# Designing a minibinder for an RQC-minor-1 family protein

This site asks a binder to cover exposed hydrophobic side chains while accommodating charges of both signs right beside them. Burying a charge without a partner is costly, so packing and hydrogen bonding have to be solved together. The target is an RQC-minor-1 family DNA-binding protein from Bacillaceae, possibly just one domain of it.

Target sequence: MKSKVPNEEIKVILRAADEIIARGGRTLLAKILKGSREKKVLELGLDSCPVYGYFKSEKLEEIIQKIDWMVDYDFLDIEYHGKLPMIILQNGAGRLSPINIRMSF

Starting binder, 86 residues: GEERERALRRQLQRDMHPAWAVIRRDVFAQLAGVSSDDAKEAILRESHEASQDTAVRRFPGFSRAMVLDLLGRLFRRLAQMILKRQ

Folding the sequences together gives this model.
């Protein structure tokens, strides 16, 4: 059973994801939020993200669980290009934001 | 086909990101001291409308429809980041 991500944390995760649209996936997003100093994070300047390290006190696994909740509830979209998962903006007309429907619980 | 369209959208998302980062920074600067969702929505709407023609001109290798669609989606996600409503 996955716990609902609190609204403040949803906003934090969306802010970090915005930095890597079409450039990275779940693991990179989690590493930004963890405050990782890995080569890819630093080369992309992601340590300058305002929410960098916001979840530094949490295990990486816990951060990934929050991201997976966000994908399950359509706050984030992931598209695979081959085996590489990417955070993306959904294609055009016909997609609905589920936030108002699902967040009313 | 659809694969080419997805590849073009990914490329546009990559190409737009530096311009988007500037827009986002400017919006957050305008939000300083603003607590009302109505006022925040007005700032977002004005920034979105002001950005449309510039974005289309800056990315002429992409269709107007695609540029405006992706810009609109970026602003909808920004609204999710900053508005308190359910």
């Amino acid at each position: 059973m996955k716990s609902k991500v609190p609204n403040e944390e949803i906003k934090v995760i969306l802010r970090a994801a915005d930095e890597i649209i079409a450039r990275g996936g779940r693991t990179l997003l989690a590493k930004i939020l963890k405050g990782s100093r890995e080569k890819k994070v630093l080369e992309l300047g992601l340590d300058s993200c305002p929410v960098y390290g916001y979840f530094k006190s949490e295990k990486l696994e816990e951060i990934i669980q929050k991201i997976d909740w966000m994908v399950d509830y359509d706050f984030l979209d992931i598209e695979y290009h081959g085996k590489l998962p990417m955070i993306i903006l959904q294609n055009g007309a016909g997609r609905l934001s589920p936030i108002n429907i699902r967040m009313s619980f | 086909g659809e694969e080419r369209e997805r590849a073009l959208r990914r490329q546009l998302q990559r190409d737009m990101h530096p311009a988007w980062a500037v827009i986002r920074r400017d919006v957050f600067a305008q939000l300083a001291g603003v607590s009302s969702d109505d006022a925040k929505e007005a700032i977002l709407r004005e920034s979105h409308e002001a950005s449309q023609d510039t974005a289309v001109r800056r990315f002429p290798g992409f269709s107007r429809a695609m540029v405006l669609d992706l810009l609109g989606r970026l602003f909808r996600r920004l609204a999710q980041m900053i508005l308190k409503r359910q």

Initially, binder helix 1 makes most of the polar contacts, including those with target D18, E19 and E79, while helix 3 lies against target L14 and L89. All structures and binding effects here come from calculation rather than experiment. Each candidate is compared with the reference, meaning the best design so far.

## 1. Position 9

Mutating R to S at position 9 makes predicted binding much stronger. The arginine only grazes target N91, and the serine only grazes target L89. The benefit may be indirect, since binder R10 and Q13 now meet target I88 and binder F28 meets target R15. This becomes the reference.

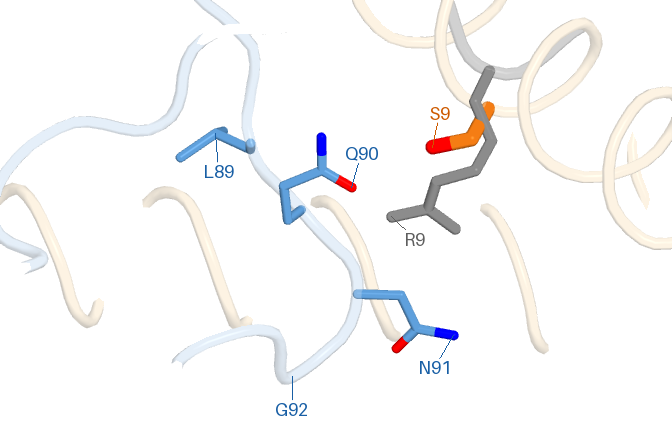
R (gray) to S (orange) at position 9, with target L89, Q90 and N91 in blue. These views use one predicted model apiece and draw its polar contacts as dashes; a bond that most other predictions lack is treated as absent in the text.

## 2. Positions 6 and 83

R to Y at position 6 with L to N at position 83 is strongly disfavored by the calculation. In the reference, binder R6 brushes target E79, and the backbone of binder L83 hydrogen-bonds to target K11. The candidate cannot be placed reliably, so the cause stays open.

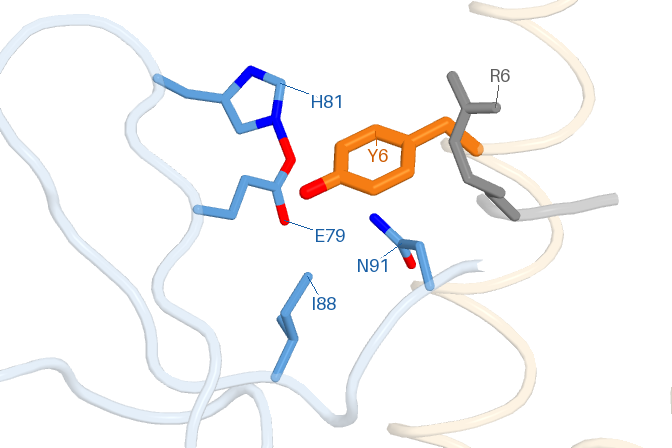
R to Y at position 6, near target E79 and H81.

## 3. Positions 6, 9 and 28

With R to Y at position 6, S to E at position 9 and F to M at position 28, predicted binding is much weaker. No dependable complex shows what replaces binder F28 against target R15. Sharing Y6 with candidate 2 makes that mutation a suspect, though it is not isolated.

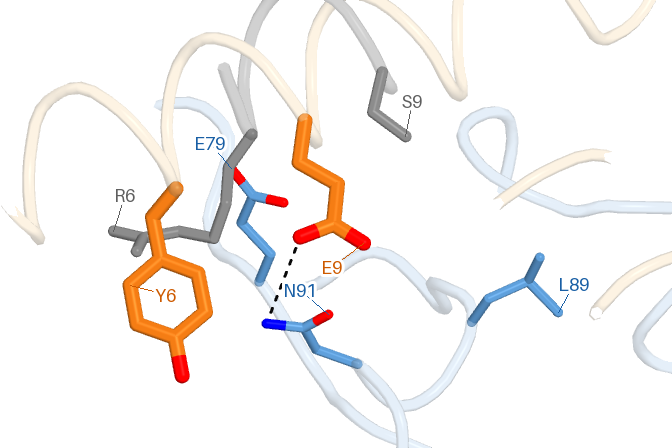
R to Y at position 6 and S to E at position 9, with target E79, L89 and N91.

## 4. Positions 20, 80 and 81

Combining W to R at position 20, Q to S at position 80 and M to Y at position 81 sharply reduces predicted binding. The original residues hydrogen-bond to target D18 and cover target L14 and R15. Disturbing that cluster is a plausible cause, but the new arrangement is uncertain.

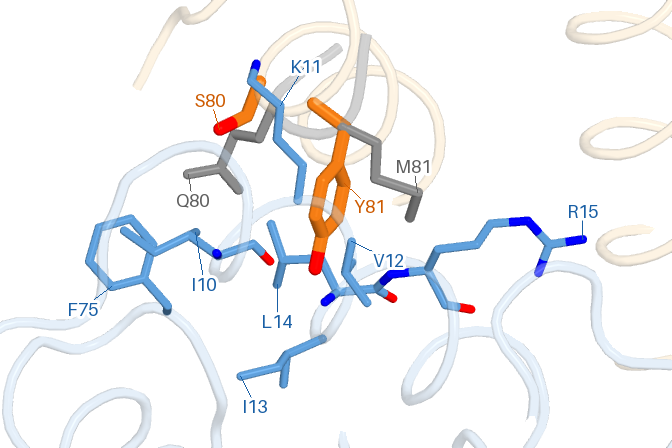
Q to S at position 80 and M to Y at position 81, overlaid on the reference pose near target L14 and R15.

## 5. Positions 13 and 28

Q to M at position 13 plus F to E at position 28 gives far weaker predicted binding. Methionine cannot reproduce the side-chain hydrogen bond from binder Q13 to the target L89 backbone. That may matter, although there is no trustworthy pose to check.

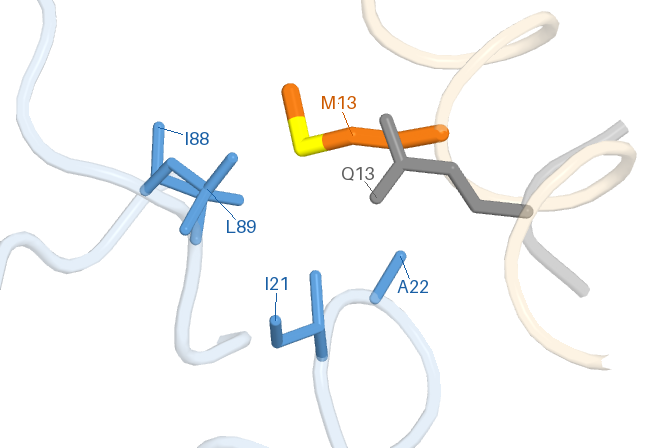
Q to M at position 13, beside target I21, I88 and L89.

## 6. Positions 25, 84 and 85

After R to D at position 25, K to L at position 84 and R to P at position 85, predicted binding is improved. The old residues hardly engage the target. Now binder D25 pairs with target R15, binder L84 nestles among target N7, I10, K11 and I99, and the binder P85 backbone hydrogen-bonds to target N7. Leucine plausibly suits those isoleucines better than lysine does, but the credit is shared. All three mutations carry forward.

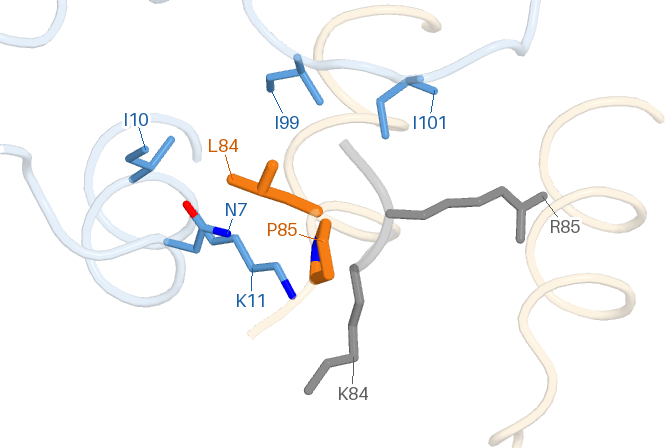
K to L at position 84 and R to P at position 85 near target N7, I10 and I99, with the old binder overlaid on the new pose.

## 7. Position 70

L to V at position 70 leaves predicted binding essentially unchanged. The shorter valine largely withdraws from target L89, and binder D25 loses its salt bridge. These contacts may be dispensable, or offset by a new hydrogen bond from binder R73 to target N91. The reference stands.

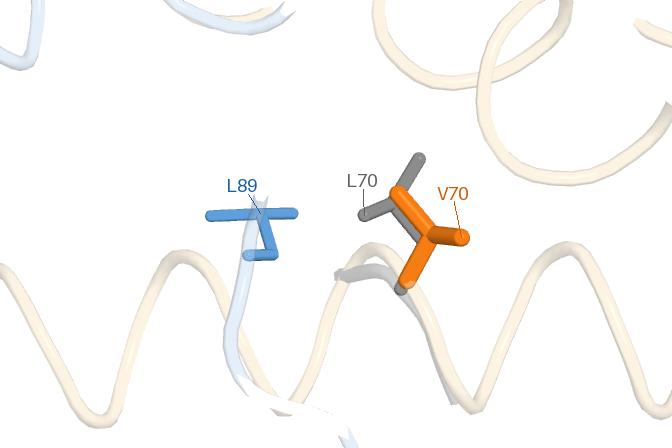
L to V at position 70, next to target L89.

## 8. Position 80

With Q to W at position 80, predicted binding is about the same. Glutamine skims the surface, whereas tryptophan rests against target L14, F75 and I101. The contacts do not explain why this earns nothing, and Q80 stays in the binder.

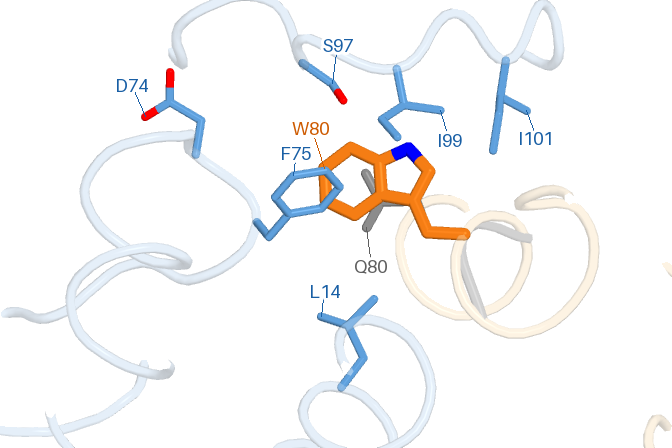
Q to W at position 80, with target L14, F75 and I101.

## 9. Positions 44, 79 and 86

Together, L to R at position 44, A to S at position 79 and Q to M at position 86 are heavily disfavored by the calculation. Binder L44 and A79 both meet target F105 in the reference, and the leucine also covers target M103. A charge may be unwelcome on this oily patch, though the candidate has no reliable placement.

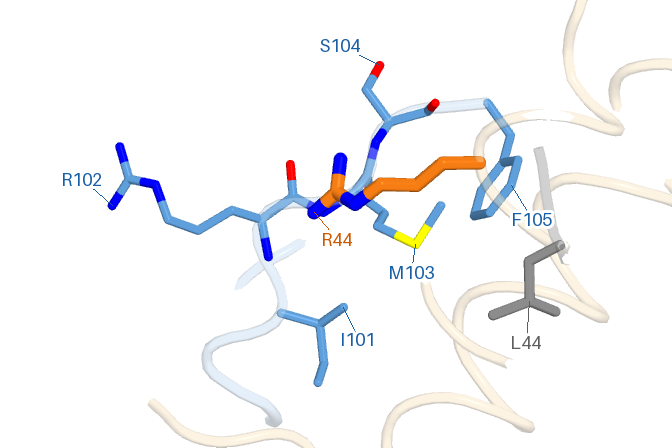
L to R at position 44, overlaid on the reference pose near target M103 and F105.

## 10. Positions 20, 24 and 86

W to E at position 20, R to F at position 24 and Q to Y at position 86 greatly reduce predicted binding. Binder W20 normally hydrogen-bonds to target D18, and binder R24 forms salt bridges with target D18 and E19. The new pose is unresolved, but removing both partners while adding a negative charge probably suits these acids poorly.

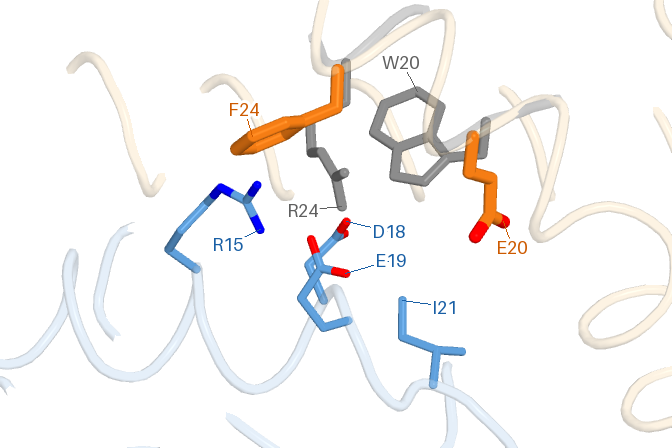
W to E at position 20 and R to F at position 24, overlaid on the reference pose near target D18 and E19.

## 11. Positions 74 and 77

L to Y at position 74 with R to M at position 77 is favored by the calculation. Both old residues touch target L89. Tyrosine keeps that contact and adds target I21, while methionine also reaches target L14 and D18. The pair seems to cover the hydrophobic surface more fully, and both join the reference.

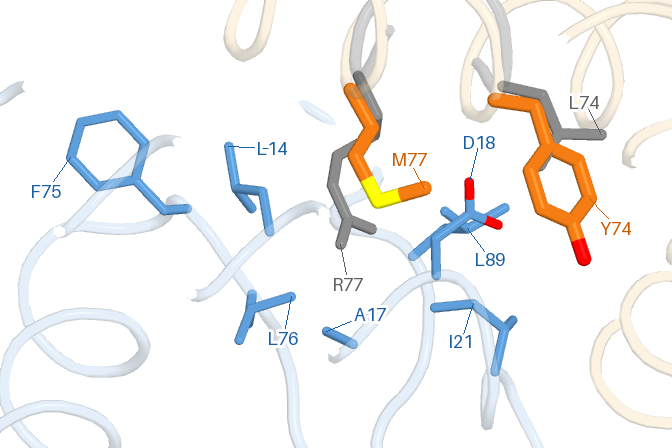
L to Y at position 74 and R to M at position 77, with target L14, D18, I21 and L89.

## 12. Positions 14, 28 and 45

With R to T at position 14, F to I at position 28 and R to E at position 45, predicted binding is weaker. The arginines' hydrogen bonds to the target backbone at A22 and R102 disappear, as does the phenylalanine's contact with target R15. Helix 2 also loses packing against target M103 and F105, so several losses could contribute.

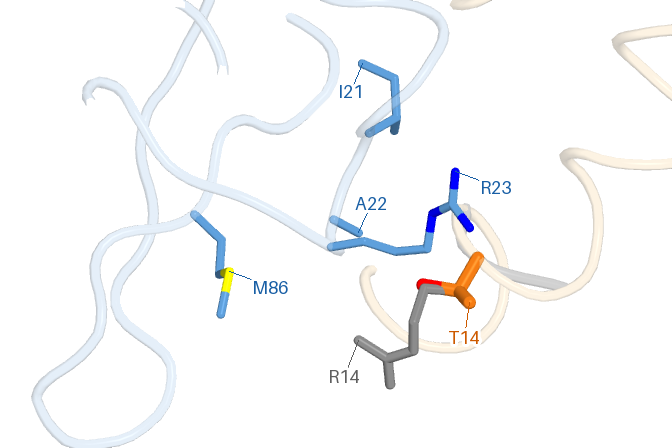
R to T at position 14, near target I21, A22 and R23.

## 13. Positions 77, 80 and 86

Mutating M to T at position 77, Q to I at position 80 and Q to Y at position 86 reduces predicted binding. Isoleucine and tyrosine gain contacts, but threonine keeps only target L14, giving up target D18 and L89. Its shorter reach is a likely, unproven cause.

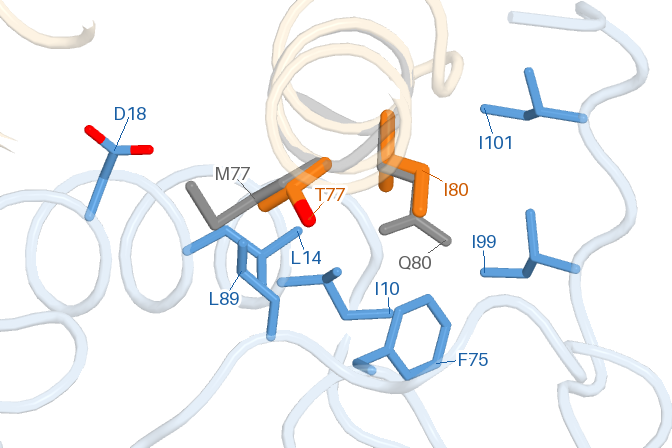
M to T at position 77 and Q to I at position 80, with target L14, D18, F75 and L89.

## 14. Position 28

F to D at position 28 makes no appreciable difference to predicted binding. The ring's contact with target R15 goes, and aspartate forms no lasting salt bridge in its place. That contact appears optional, though the reference keeps phenylalanine.

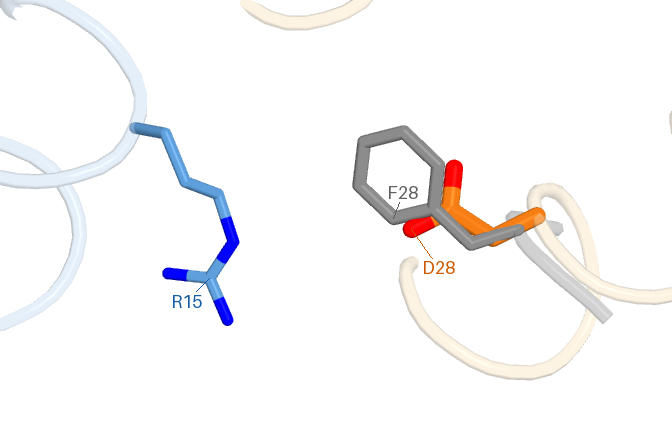
F to D at position 28, beside target R15.

## 15. Position 79

For A to S at position 79, predicted binding is effectively unchanged, and the reference stays. Serine gives up alanine's contact with target F105. This tolerance suggests that candidate 9 suffers from its other mutations or their combination.

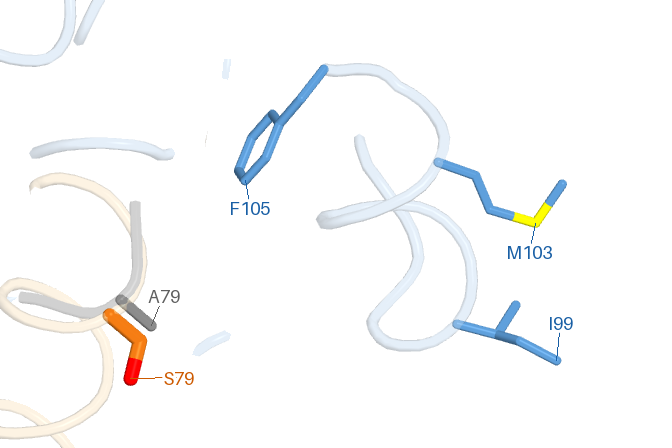
A to S at position 79, near target I99, M103 and F105.

## 16. Position 13

Q to W at position 13 weakens predicted binding. Tryptophan still lies against target I21 and L89 but loses the hydrogen bond to the latter's backbone. Binder W20 also loses its bond to target D18, suggesting that the bulk unsettles neighboring contacts.

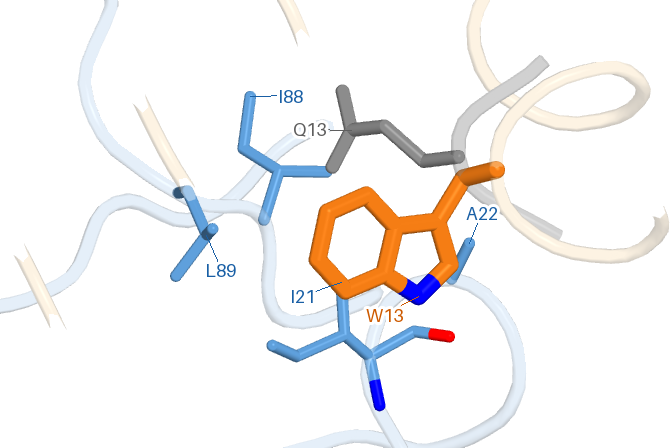
Q to W at position 13, with target I21 and L89.

## 17. Positions 6 and 31

R to K at position 6 with L to V at position 31 is neither favored nor disfavored by the calculation. Lysine preserves the positive charge against target E79, and neither residue at binder position 31 steadily touches the target. Neither mutation is kept.

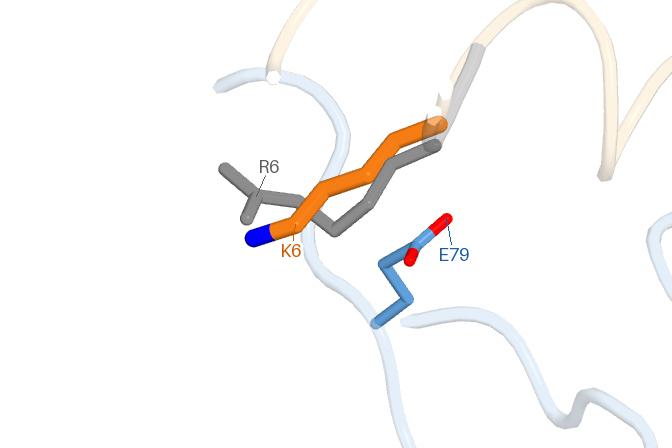
R to K at position 6, beside target E79.

## 18. Positions 6 and 48

With R to N at position 6 and H to I at position 48, predicted binding is reduced. Asparagine hydrogen-bonds to target E79 but lacks arginine's charge, while isoleucine loses histidine's contact with target F105. Either could be responsible.

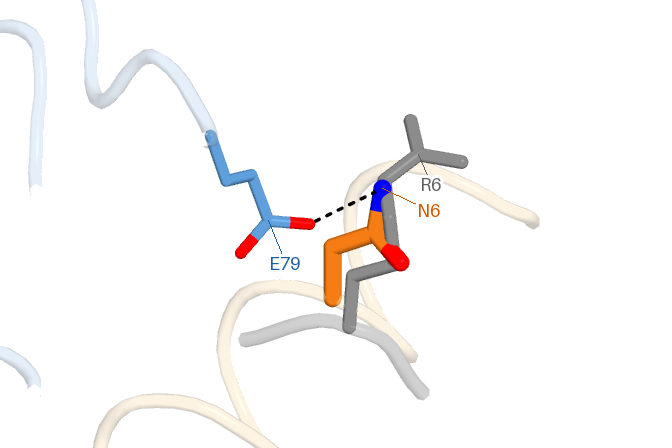
R to N at position 6, beside target E79.

## 19. Position 74

Y to V at position 74 makes predicted binding much weaker. Tyrosine spans target I21 and L89, whereas valine scarcely reaches the latter, and binder M77 loses its own contact there. This single mutation suggests that a large side chain supports the surrounding packing.

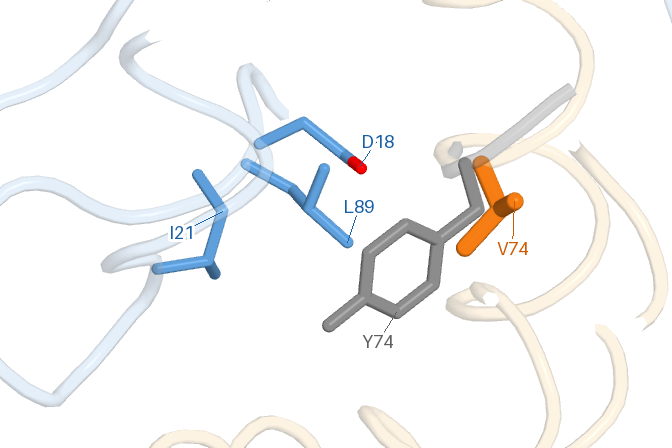
Y to V at position 74, with target D18, I21 and L89.

## What the target wants

The best design is candidate 11, whose predicted binding is much stronger than that of the start. It carries S9, D25, Y74, M77, L84 and P85, and its interface is modelled with confidence.

Final sequence: GEERERALSRQLQRDMHPAWAVIRDDVFAQLAGVSSDDAKEAILRESHEASQDTAVRRFPGFSRAMVLDLLGRYFRMLAQMILLPQ

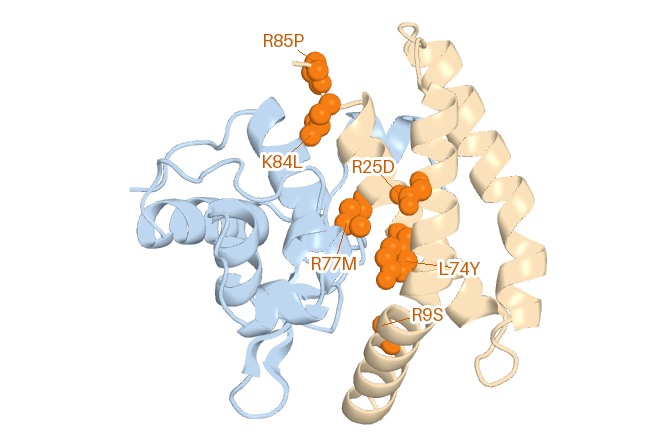
The final complex, with the target pale blue, the binder pale orange and side chains that differ from the start as orange spheres.

On helix 1, the predictions favor hydrogen-bond donors and positive charges. Binder Q13 and R14 engage the target backbone, binder H17, W20 and R24 surround target D18, and binder R10 pairs with target E79. Serine is preferred to arginine at position 9, and arginine or lysine serves at position 6.

Elsewhere they favor hydrophobic side chains with enough reach: binder Y74 and M77 across target L14, I21 and L89, and binder L84 against target I10 and I99. Binder L44 and H48 cover target M103 and F105. Of these positions only 74 is tested alone.

The predictions argue against shrinking binder position 74 or putting tryptophan at 13 and, less directly, against stripping target D18 of its partners or placing a charge at binder position 44. Binder positions 28, 70, 79 and 80 tolerate the single mutations tried, so a contact gained or lost there need not change predicted binding.